Side-chain changes in a nanobody directed at a putative quinol monooxygenase

The site posed a problem of mixed chemistry: nonpolar side chains, charged groups and exposed backbone lay close together on a surface of helices and strands. A binder had to cover the nonpolar parts without leaving polar groups buried and unpaired. The target was a putative quinol monooxygenase from Altererythrobacter, and the binder was a 120-residue nanobody.

Target sequence: MIIVMGYIGLPAAEQDKAMEAISALVSATRQEVGCISYSFARDLLDPDIVRISEEWASEDALKAHGQQPHMAEFGKVAATLGITARALNRYVAGDGVPI

Starting nanobody: QVQLQESGGGSVQAGGSLRLSCVASGSTFGIQDMDWYRQAPGKQRELVAGIWSEYFLVYGDFVKGRFTISRDNAKNTVYLQMDSLKPEDTAVYYCAADQQISRDTVYRYWGHGTQVTVSS

Predicted structure:
Amino acid sequence: MIIVMGYIGLPAAEQDKAMEAISALVSATRQEVGCISYSFARDLLDPDIVRISEEWASEDALKAHGQQPHMAEFGKVAATLGITARALNRYVAGDGVPI
Amino acid sequence: QVQLQESGGGSVQAGGSLRLSCVASGSTFGIQDMDWYRQAPGKQRELVAGIWSEYFLVYGDFVKGRFTISRDNAKNTVYLQMDSLKPEDTAVYYCAADQQISRDTVYRYWGHGTQVTVSS
């Protein structure tokens, strides 16, 4: 399993503008084969940070995600949003267990 | 430190093509995102294209399929293929790169720019 997590710097003033595009991206991504989970969340302590968490069944599933039309559509909106930083990492992980 | 050097700019007639290159040098480990920006006289700098995390491609709305960003990781080089150029594409084009050195620390670097001039 592949975990992707980290954040983007998305100015709070741009977040309302981005909401419809983020909703469309997340909804379409959750329908992809091999998408186990996919979430964007506001950071409670830093209003200019959006946290990203993803779980993918395989590296192939993650690679296929990058080629989806909804990713290309989101890319057009992202180019307008003044994103200031991007810090995302991927991790090879086993199955999750409840803690 | 990361240094970015653009090349491939120049003058071309409308409808023509140019290919920009940007080479990253120095301590390049952890460069995950590379972008092209442009700035025309009297205008704000704007994102032209980005390649983020090797698979997420981002293009400014004005690009409309005319430009393609690509990356050769072995050469630490990002390219911008510009086709169907218009006079309004005239600008200084800047390379930018983000280097993640820890989970909480990202540095952004800028090149010096390369001039693109499109005459009618």

All structures and outcomes here came from computational prediction, and none was measured in a laboratory. Residues are numbered sequentially along each chain, without an antibody numbering scheme. Every change was made in the nanobody, and each design was compared with its parent, the best design up to that point.

In the starting model, the nanobody's CDR2 loop lay against the target's helices, while CDR1 and CDR3 met its strands. Nanobody Asp33, Asp35 and Asp98 formed salt bridges with target Arg86.

Design 1 carried Phe56Tyr in CDR2, and predicted binding was much weaker. The parent's phenylalanine had packed against target Met71, Phe74 and Gly75, whereas the variant could not be placed with confidence. An added hydroxyl is costly if buried without a partner, which may have been the difficulty in this setting.

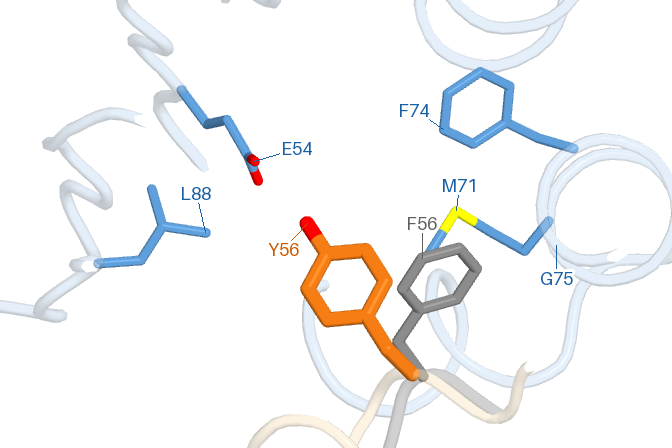
Phe56Tyr is overlaid on the parent's pose near target Met71, Phe74 and Gly75, with the old side chain gray, the new one orange and target residues blue. The close-ups each come from a single predicted structure, whose polar contacts are dashed; the text follows the consensus of the predictions, so the two can differ.

Design 2, Asp35Ser + Phe56Gln, had reduced predicted binding. It gave up the salt bridge from CDR1 to target Arg86 and put a polar amide where the ring had covered target Met71 and Phe74. No reliable pose emerged, and either loss could have been responsible.

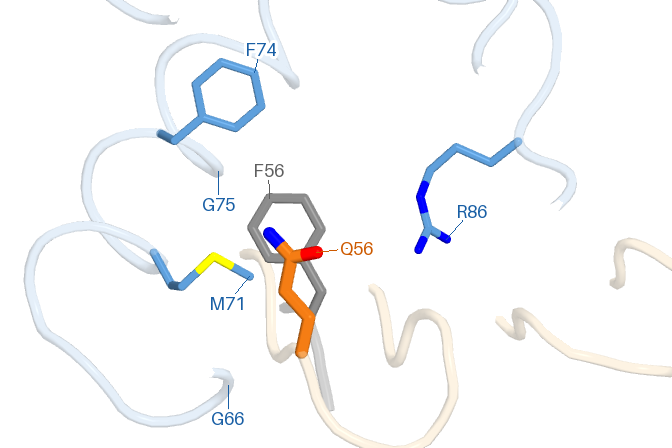
Phe56Gln is shown with target Met71, Phe74, Gly75 and Arg86.

With Phe56Met + Gln100Thr in design 3, the modelled interaction became far weaker. Methionine kept position 56 nonpolar but lacked the flat ring. In CDR3, Gln100 had rested on target Ala87 and hydrogen-bonded to Asn89, a reach the shorter threonine might not match. The pose was too uncertain to test either idea.

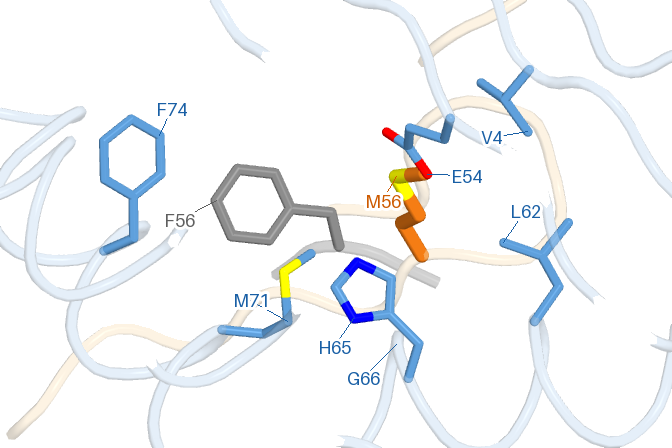
Phe56Met is shown among target Leu62, Gly66, Met71 and Phe74.

Design 4 combined Tyr55Ala + Phe56Arg and was predicted to be strongly deleterious. Nanobody Tyr55 had lain against target Leu62 and Gly66, so the pair removed neighboring rings from the helical surface and brought a charge to a nonpolar patch. The model found no dependable binding mode.

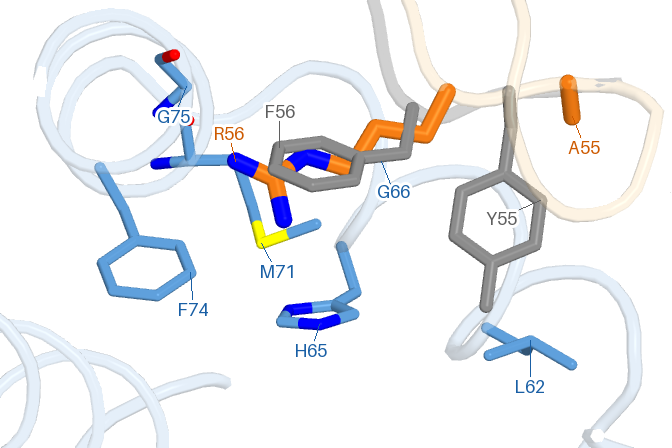
Tyr55Ala + Phe56Arg is superimposed on the parent's pose beside target Leu62, Gly66, Met71 and Phe74.

Design 5 introduced Asp98Met in CDR3, and predicted binding was stronger. The aspartate's salt bridge to target Arg86 gave way to methionine packing along Thr84, Ala85 and Arg86. Elsewhere, nanobody Val106 gained contact with target Ala85 and nanobody Arg108 bonded to the backbone of target Ile83, while nanobody Phe56 lost contact with target Phe74. With other acids already near the arginine, covering the strand was probably worth more than another negative charge. This design became the parent.

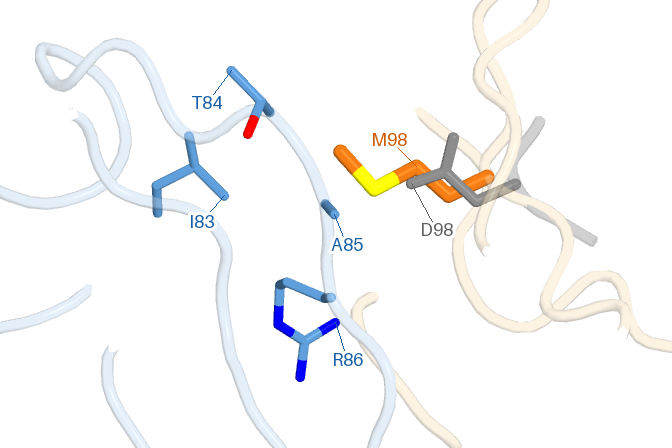
Asp98Met is shown beside target Ile83, Thr84, Ala85 and Arg86.

Asp33Thr + Tyr55Trp, design 6, improved predicted binding. In CDR1, threonine still packed on target Arg86, though without the salt bridge. Nanobody Tyr55, in this parent, had hydrogen-bonded to target Glu59 and Arg90 and packed on Leu62 and Lys63. Tryptophan gave up those bonds but packed against all of these residues, and nanobody Phe56 moved off target Gly75. The broader ring plausibly suited the long carbon stems of the charged side chains, although its contribution was not isolated. Both changes were carried forward.

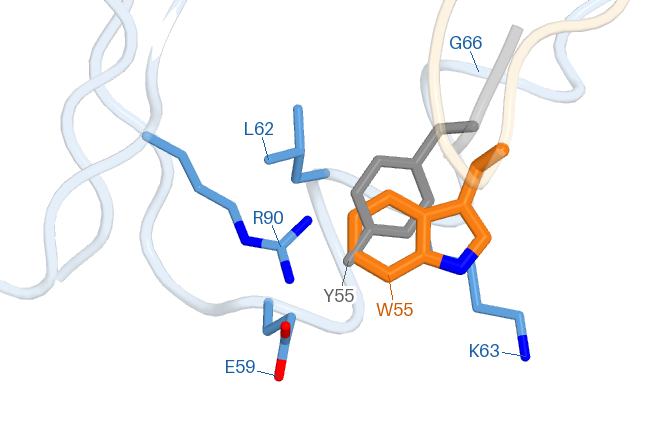
Tyr55Trp is shown with target Glu59, Leu62, Lys63 and Arg90.

Design 7 made the single change Met98Ala, which weakened the modelled interaction. Alanine kept no stable contact where methionine had covered target Thr84, Ala85 and Arg86, and new packing of nanobody Arg103 on target Tyr91 did not compensate. Position 98 therefore appeared to need reach as well as nonpolar character.

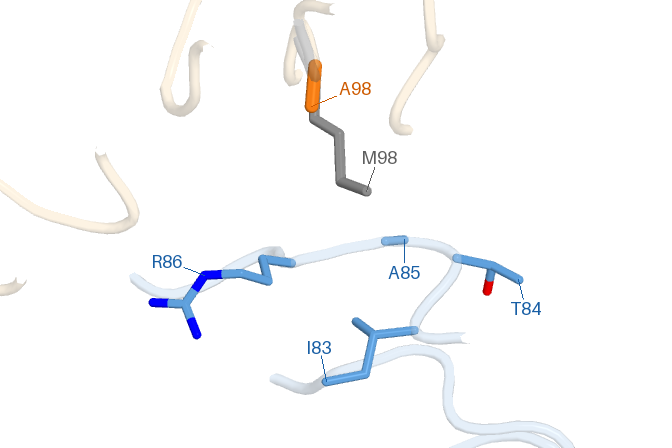
Met98Ala is shown next to the target segment from Ile83 to Arg86.

Design 8 paired Phe56Tyr + Asp104Arg, and predicted binding was much stronger. Tyrosine retained the packing on target Met71 and added hydrogen bonds to the backbone of Met71 and Gly75. In CDR3, Asp104 had only grazed target Tyr7 and Arg51, whereas Arg104 bonded to Tyr7 through its own backbone. Framework Asp61 of the nanobody also came to pack on target Lys76. The contrast with design 1 suggested that the earlier changes had repositioned CDR2 so that the hydroxyl found partners, but the change at 104 could also have accounted for the gain. The pair was retained in the new parent.

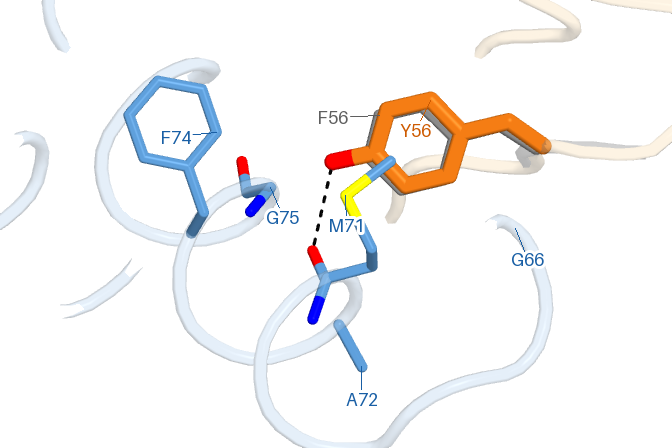
Phe56Tyr is shown with target Met71, Ala72, Phe74 and Gly75.

Gln32Leu in CDR1, design 9, sharply reduced predicted binding. The glutamine had packed on target Arg86 and Ala87 and hydrogen-bonded to the backbone of Leu88. Leucine is similar in size but has no polar side-chain group, and the pose became uncertain. The amide was probably needed to pair with the exposed strand.

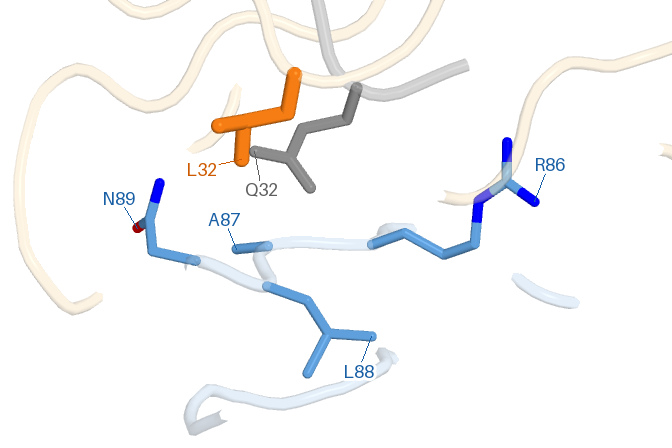
Gln32Leu is shown beside target Arg86, Ala87, Leu88 and Asn89.

For design 10, Trp52Val + Tyr56Phe, the modelled interaction was much weaker. In CDR2, valine kept the packing and backbone hydrogen bond to target Arg86 but did not reach Ala78 and Ile83 as tryptophan had. Phenylalanine stayed on target Met71 without the hydroxyl's bonds. Nanobody Gln32 also lost its hold on target Arg86 through Leu88, suggesting that the disturbance spread beyond the changed loop.

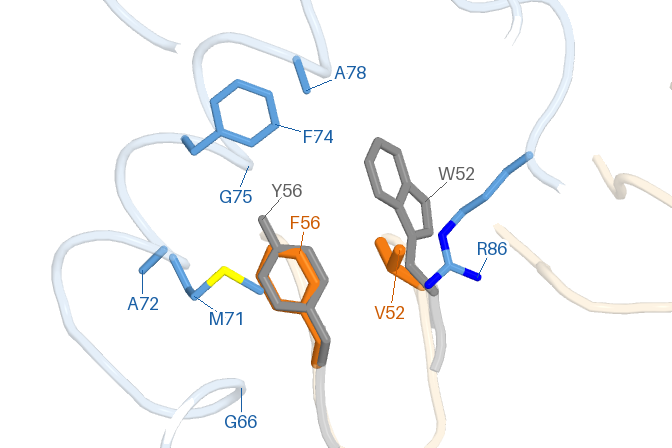
Trp52Val + Tyr56Phe is shown with target Met71, Gly75, Ala78 and Arg86.

Design 11 carried Arg104Leu + Thr105Ser and left predicted binding essentially unchanged. Leucine lost the backbone hydrogen bond to target Tyr7, and position 105 only brushed that residue before and after. Nanobody Gln32 gained a bond to target Asn89, while nanobody Arg103 lost its bond to target Tyr91. The arginine side chain at 104 thus seemed dispensable. The parent was kept.

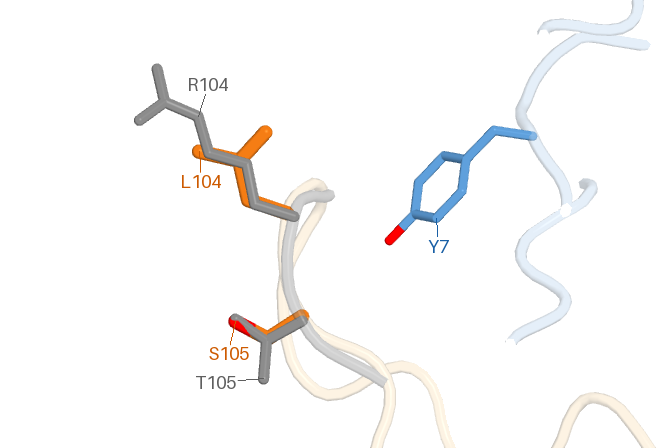
Arg104Leu + Thr105Ser is shown near target Tyr7.

Met98Glu + Arg103Leu in design 12 was predicted to be highly deleterious. It placed a charge where methionine had covered target Thr84 to Arg86 and removed the side chain that hydrogen-bonded to target Tyr91. With no trustworthy pose, these effects could not be separated.

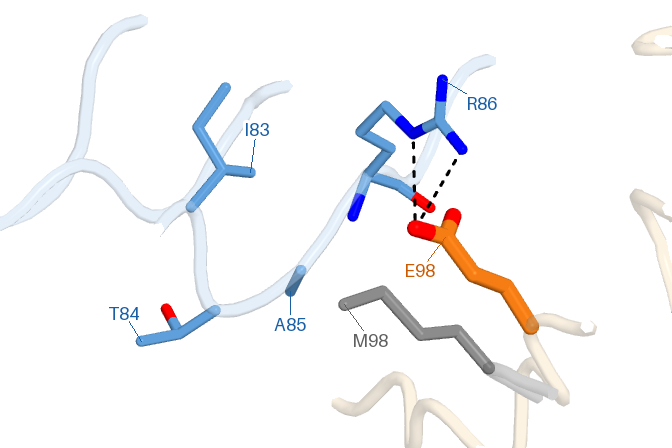
Met98Glu is shown with target Thr84, Ala85 and Arg86.

Predicted binding was far weaker for design 13, Trp52Asp + Arg103Val, and its placement was unresolved. A small acid was probably a poor substitute for the ring that had spanned target Ala78, Ile83 and Arg86. Valine, for its part, could not reproduce the arginine's bond to target Tyr91.

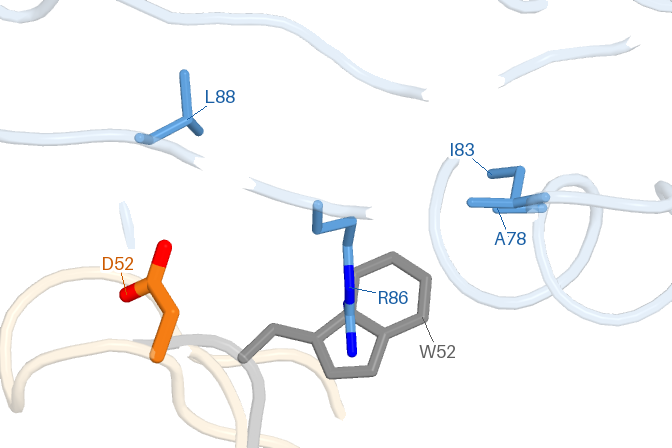
Trp52Asp is shown among target Ala78, Ile83, Arg86 and Leu88.

Design 14, Thr33Ile + Arg104Ser, greatly weakened the modelled interaction. Threonine had packed on target Arg86, and Arg104 had bonded through its backbone to target Tyr7. Since leucine had been tolerated at 104, crowding by isoleucine at 33 was one possibility. However, the variant had no settled pose, and its contacts offered no explanation.

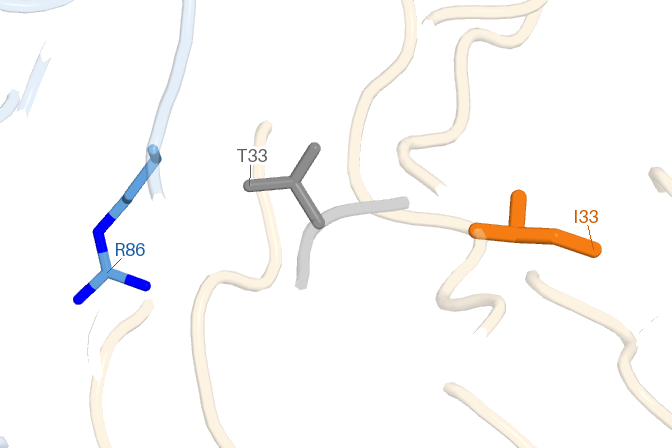
Thr33Ile is laid onto the parent's pose next to target Arg86.

In design 15, Trp52Met + Arg103Asp reduced predicted binding substantially. A flexible chain replaced the rigid ring against target Ala78, Ile83 and Arg86, and a short acid replaced the long basic partner of target Tyr91. The model could not position the variant reliably, and neither change could be singled out.

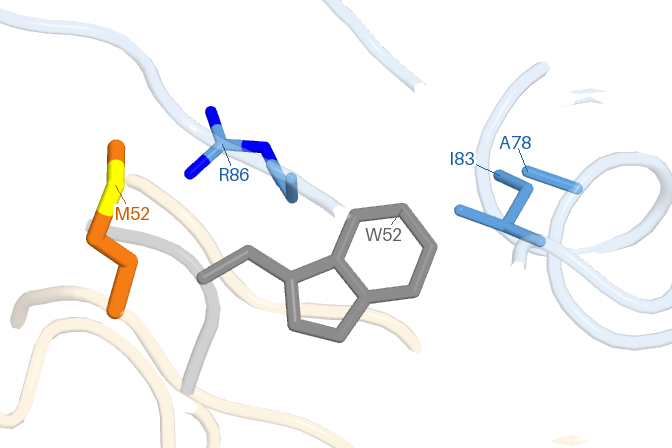
Trp52Met is overlaid on the parent's pose with target Ala78, Ile83 and Arg86.

Design 16 combined Tyr56Phe + Val58Ala, and predicted binding was much weaker. Phenylalanine again packed on target Met71 without the backbone hydrogen bonds, and alanine scarcely reached target Gly75, on which valine had rested. Contacts from nanobody Gln32 to target Arg86 and from nanobody Trp52 to target Ile83 also disappeared. The result was consistent with a useful hydroxyl at 56, though lost bulk at 58 could equally have mattered.

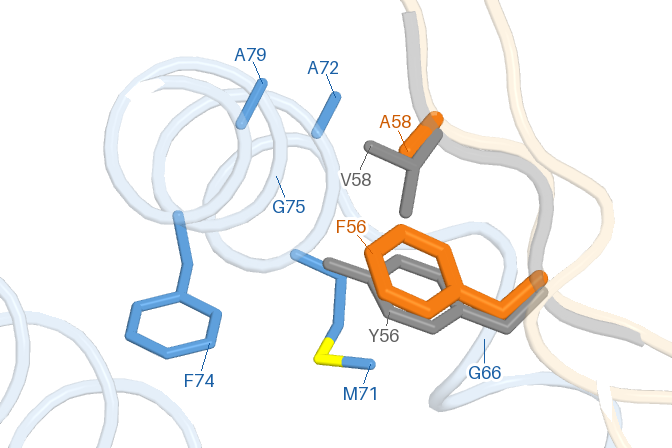
Tyr56Phe + Val58Ala is shown with target Met71, Gly75 and Ala79.

The modelled interaction was far weaker with Trp55Gly + Gln100Glu, design 17, which yielded no credible pose. Glycine removed the ring covering target Glu59, Leu62, Lys63 and Arg90, and may have loosened a backbone that had bonded to target Gln67. Glutamate kept the shape of nanobody Gln100 but presented a charge to target Ala87 and Asn89.

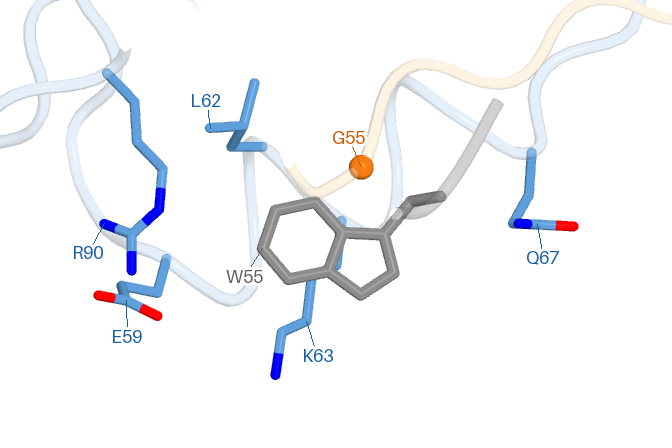
Trp55Gly is shown with target Glu59, Leu62, Lys63, Gln67 and Arg90.

Design 18, Trp52Tyr + Tyr56Leu, was predicted to be strongly deleterious. Tyrosine at 52 only skimmed target Ala79 and Arg86, losing the tryptophan's packing and backbone bond. Leucine packed on target Met71 and Ala72 but made no hydrogen bonds. Nanobody Val58, Met98 and Val106 gained contacts with target Lys76, Ile83 and Ala87, respectively, while nanobody Gln32 and Thr33 lost their packing on the strand. Extra packing elsewhere apparently could not replace the central contacts.

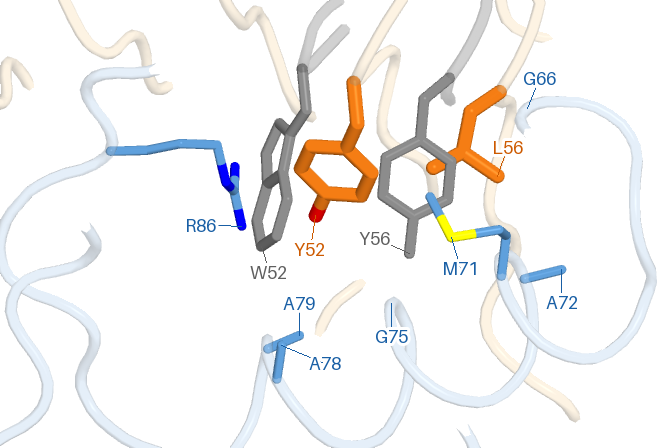
Trp52Tyr + Tyr56Leu is shown with target Met71, Ala72, Ala79 and Arg86.

Design 19 introduced Met98Asp + Arg104Asn, and predicted binding was reduced. Asparagine preserved the backbone bond to target Tyr7, while aspartate traded the methionine's packing for a salt bridge with target Arg86. Nanobody Asp35 and Thr33 also gained polar contacts with that arginine, but nanobody Gln32 lost its packing there and Trp52 its backbone bond. As in design 5, packing at 98 appeared more valuable than charge pairing.

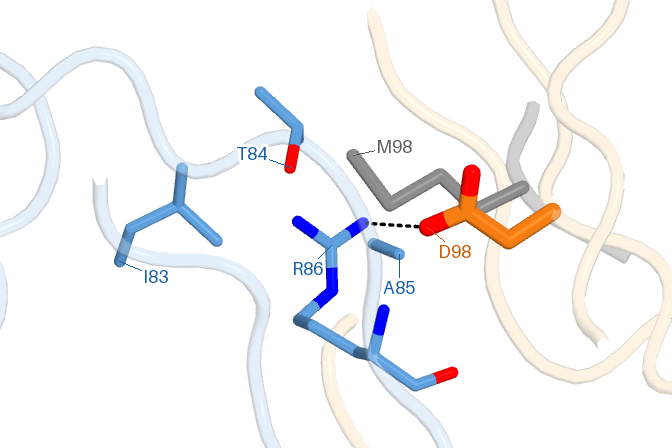
Met98Asp is shown beside target Thr84, Ala85 and Arg86.

Design 8 was the best overall. It carried Asp33Thr + Tyr55Trp + Phe56Tyr + Asp98Met + Asp104Arg, its interface was modelled with confidence, and its predicted binding was much stronger than that of the starting nanobody.

Final nanobody: QVQLQESGGGSVQAGGSLRLSCVASGSTFGIQTMDWYRQAPGKQRELVAGIWSEWYLVYGDFVKGRFTISRDNAKNTVYLQMDSLKPEDTAVYYCAAMQQISRRTVYRYWGHGTQVTVSS

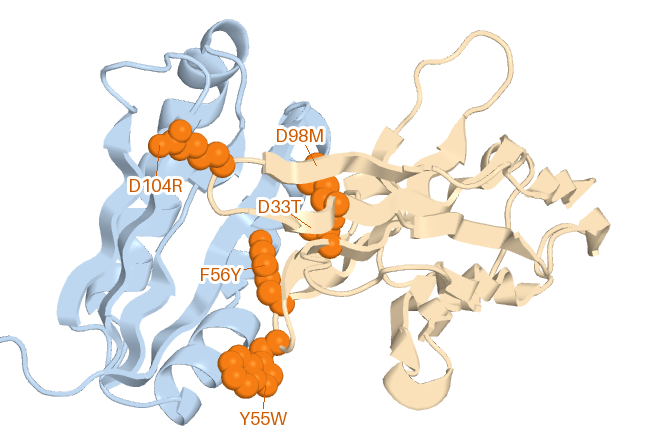
The final complex is shown with the target pale blue, the nanobody pale orange and the side chains that differ from the start as orange spheres.

Taken together, the predictions favored surrounding target Arg86 with packing and hydrogen bonds over accumulating acids around it. The clearest evidence, from single changes, was for a long nonpolar side chain at nanobody position 98, along target Thr84 to Arg86, and for glutamine at 32, against the backbone of target Leu88.

Toward the helices, the predictions favored large aromatic residues in CDR2: Trp52 across target Ala78, Ile83 and Arg86, Trp55 over target Leu62 and its charged neighbors, and Tyr56 where its hydroxyl could reach the backbone of target Met71 and Gly75. Nanobody Thr33, Val58, Gln100 and Arg103 supported the modelled interface, as did salt bridges from nanobody Glu54 and Asp61 to target Arg90 and Lys76. These preferences were less certain, because they rested on paired changes or on contacts alone. Positions 104 and 105 tolerated some variation. The predictions argued against shrinking the CDR2 rings, placing alanine or an acid at 98, replacing the amide at 32 with a hydrocarbon, and assuming that a change would behave alike in different parents.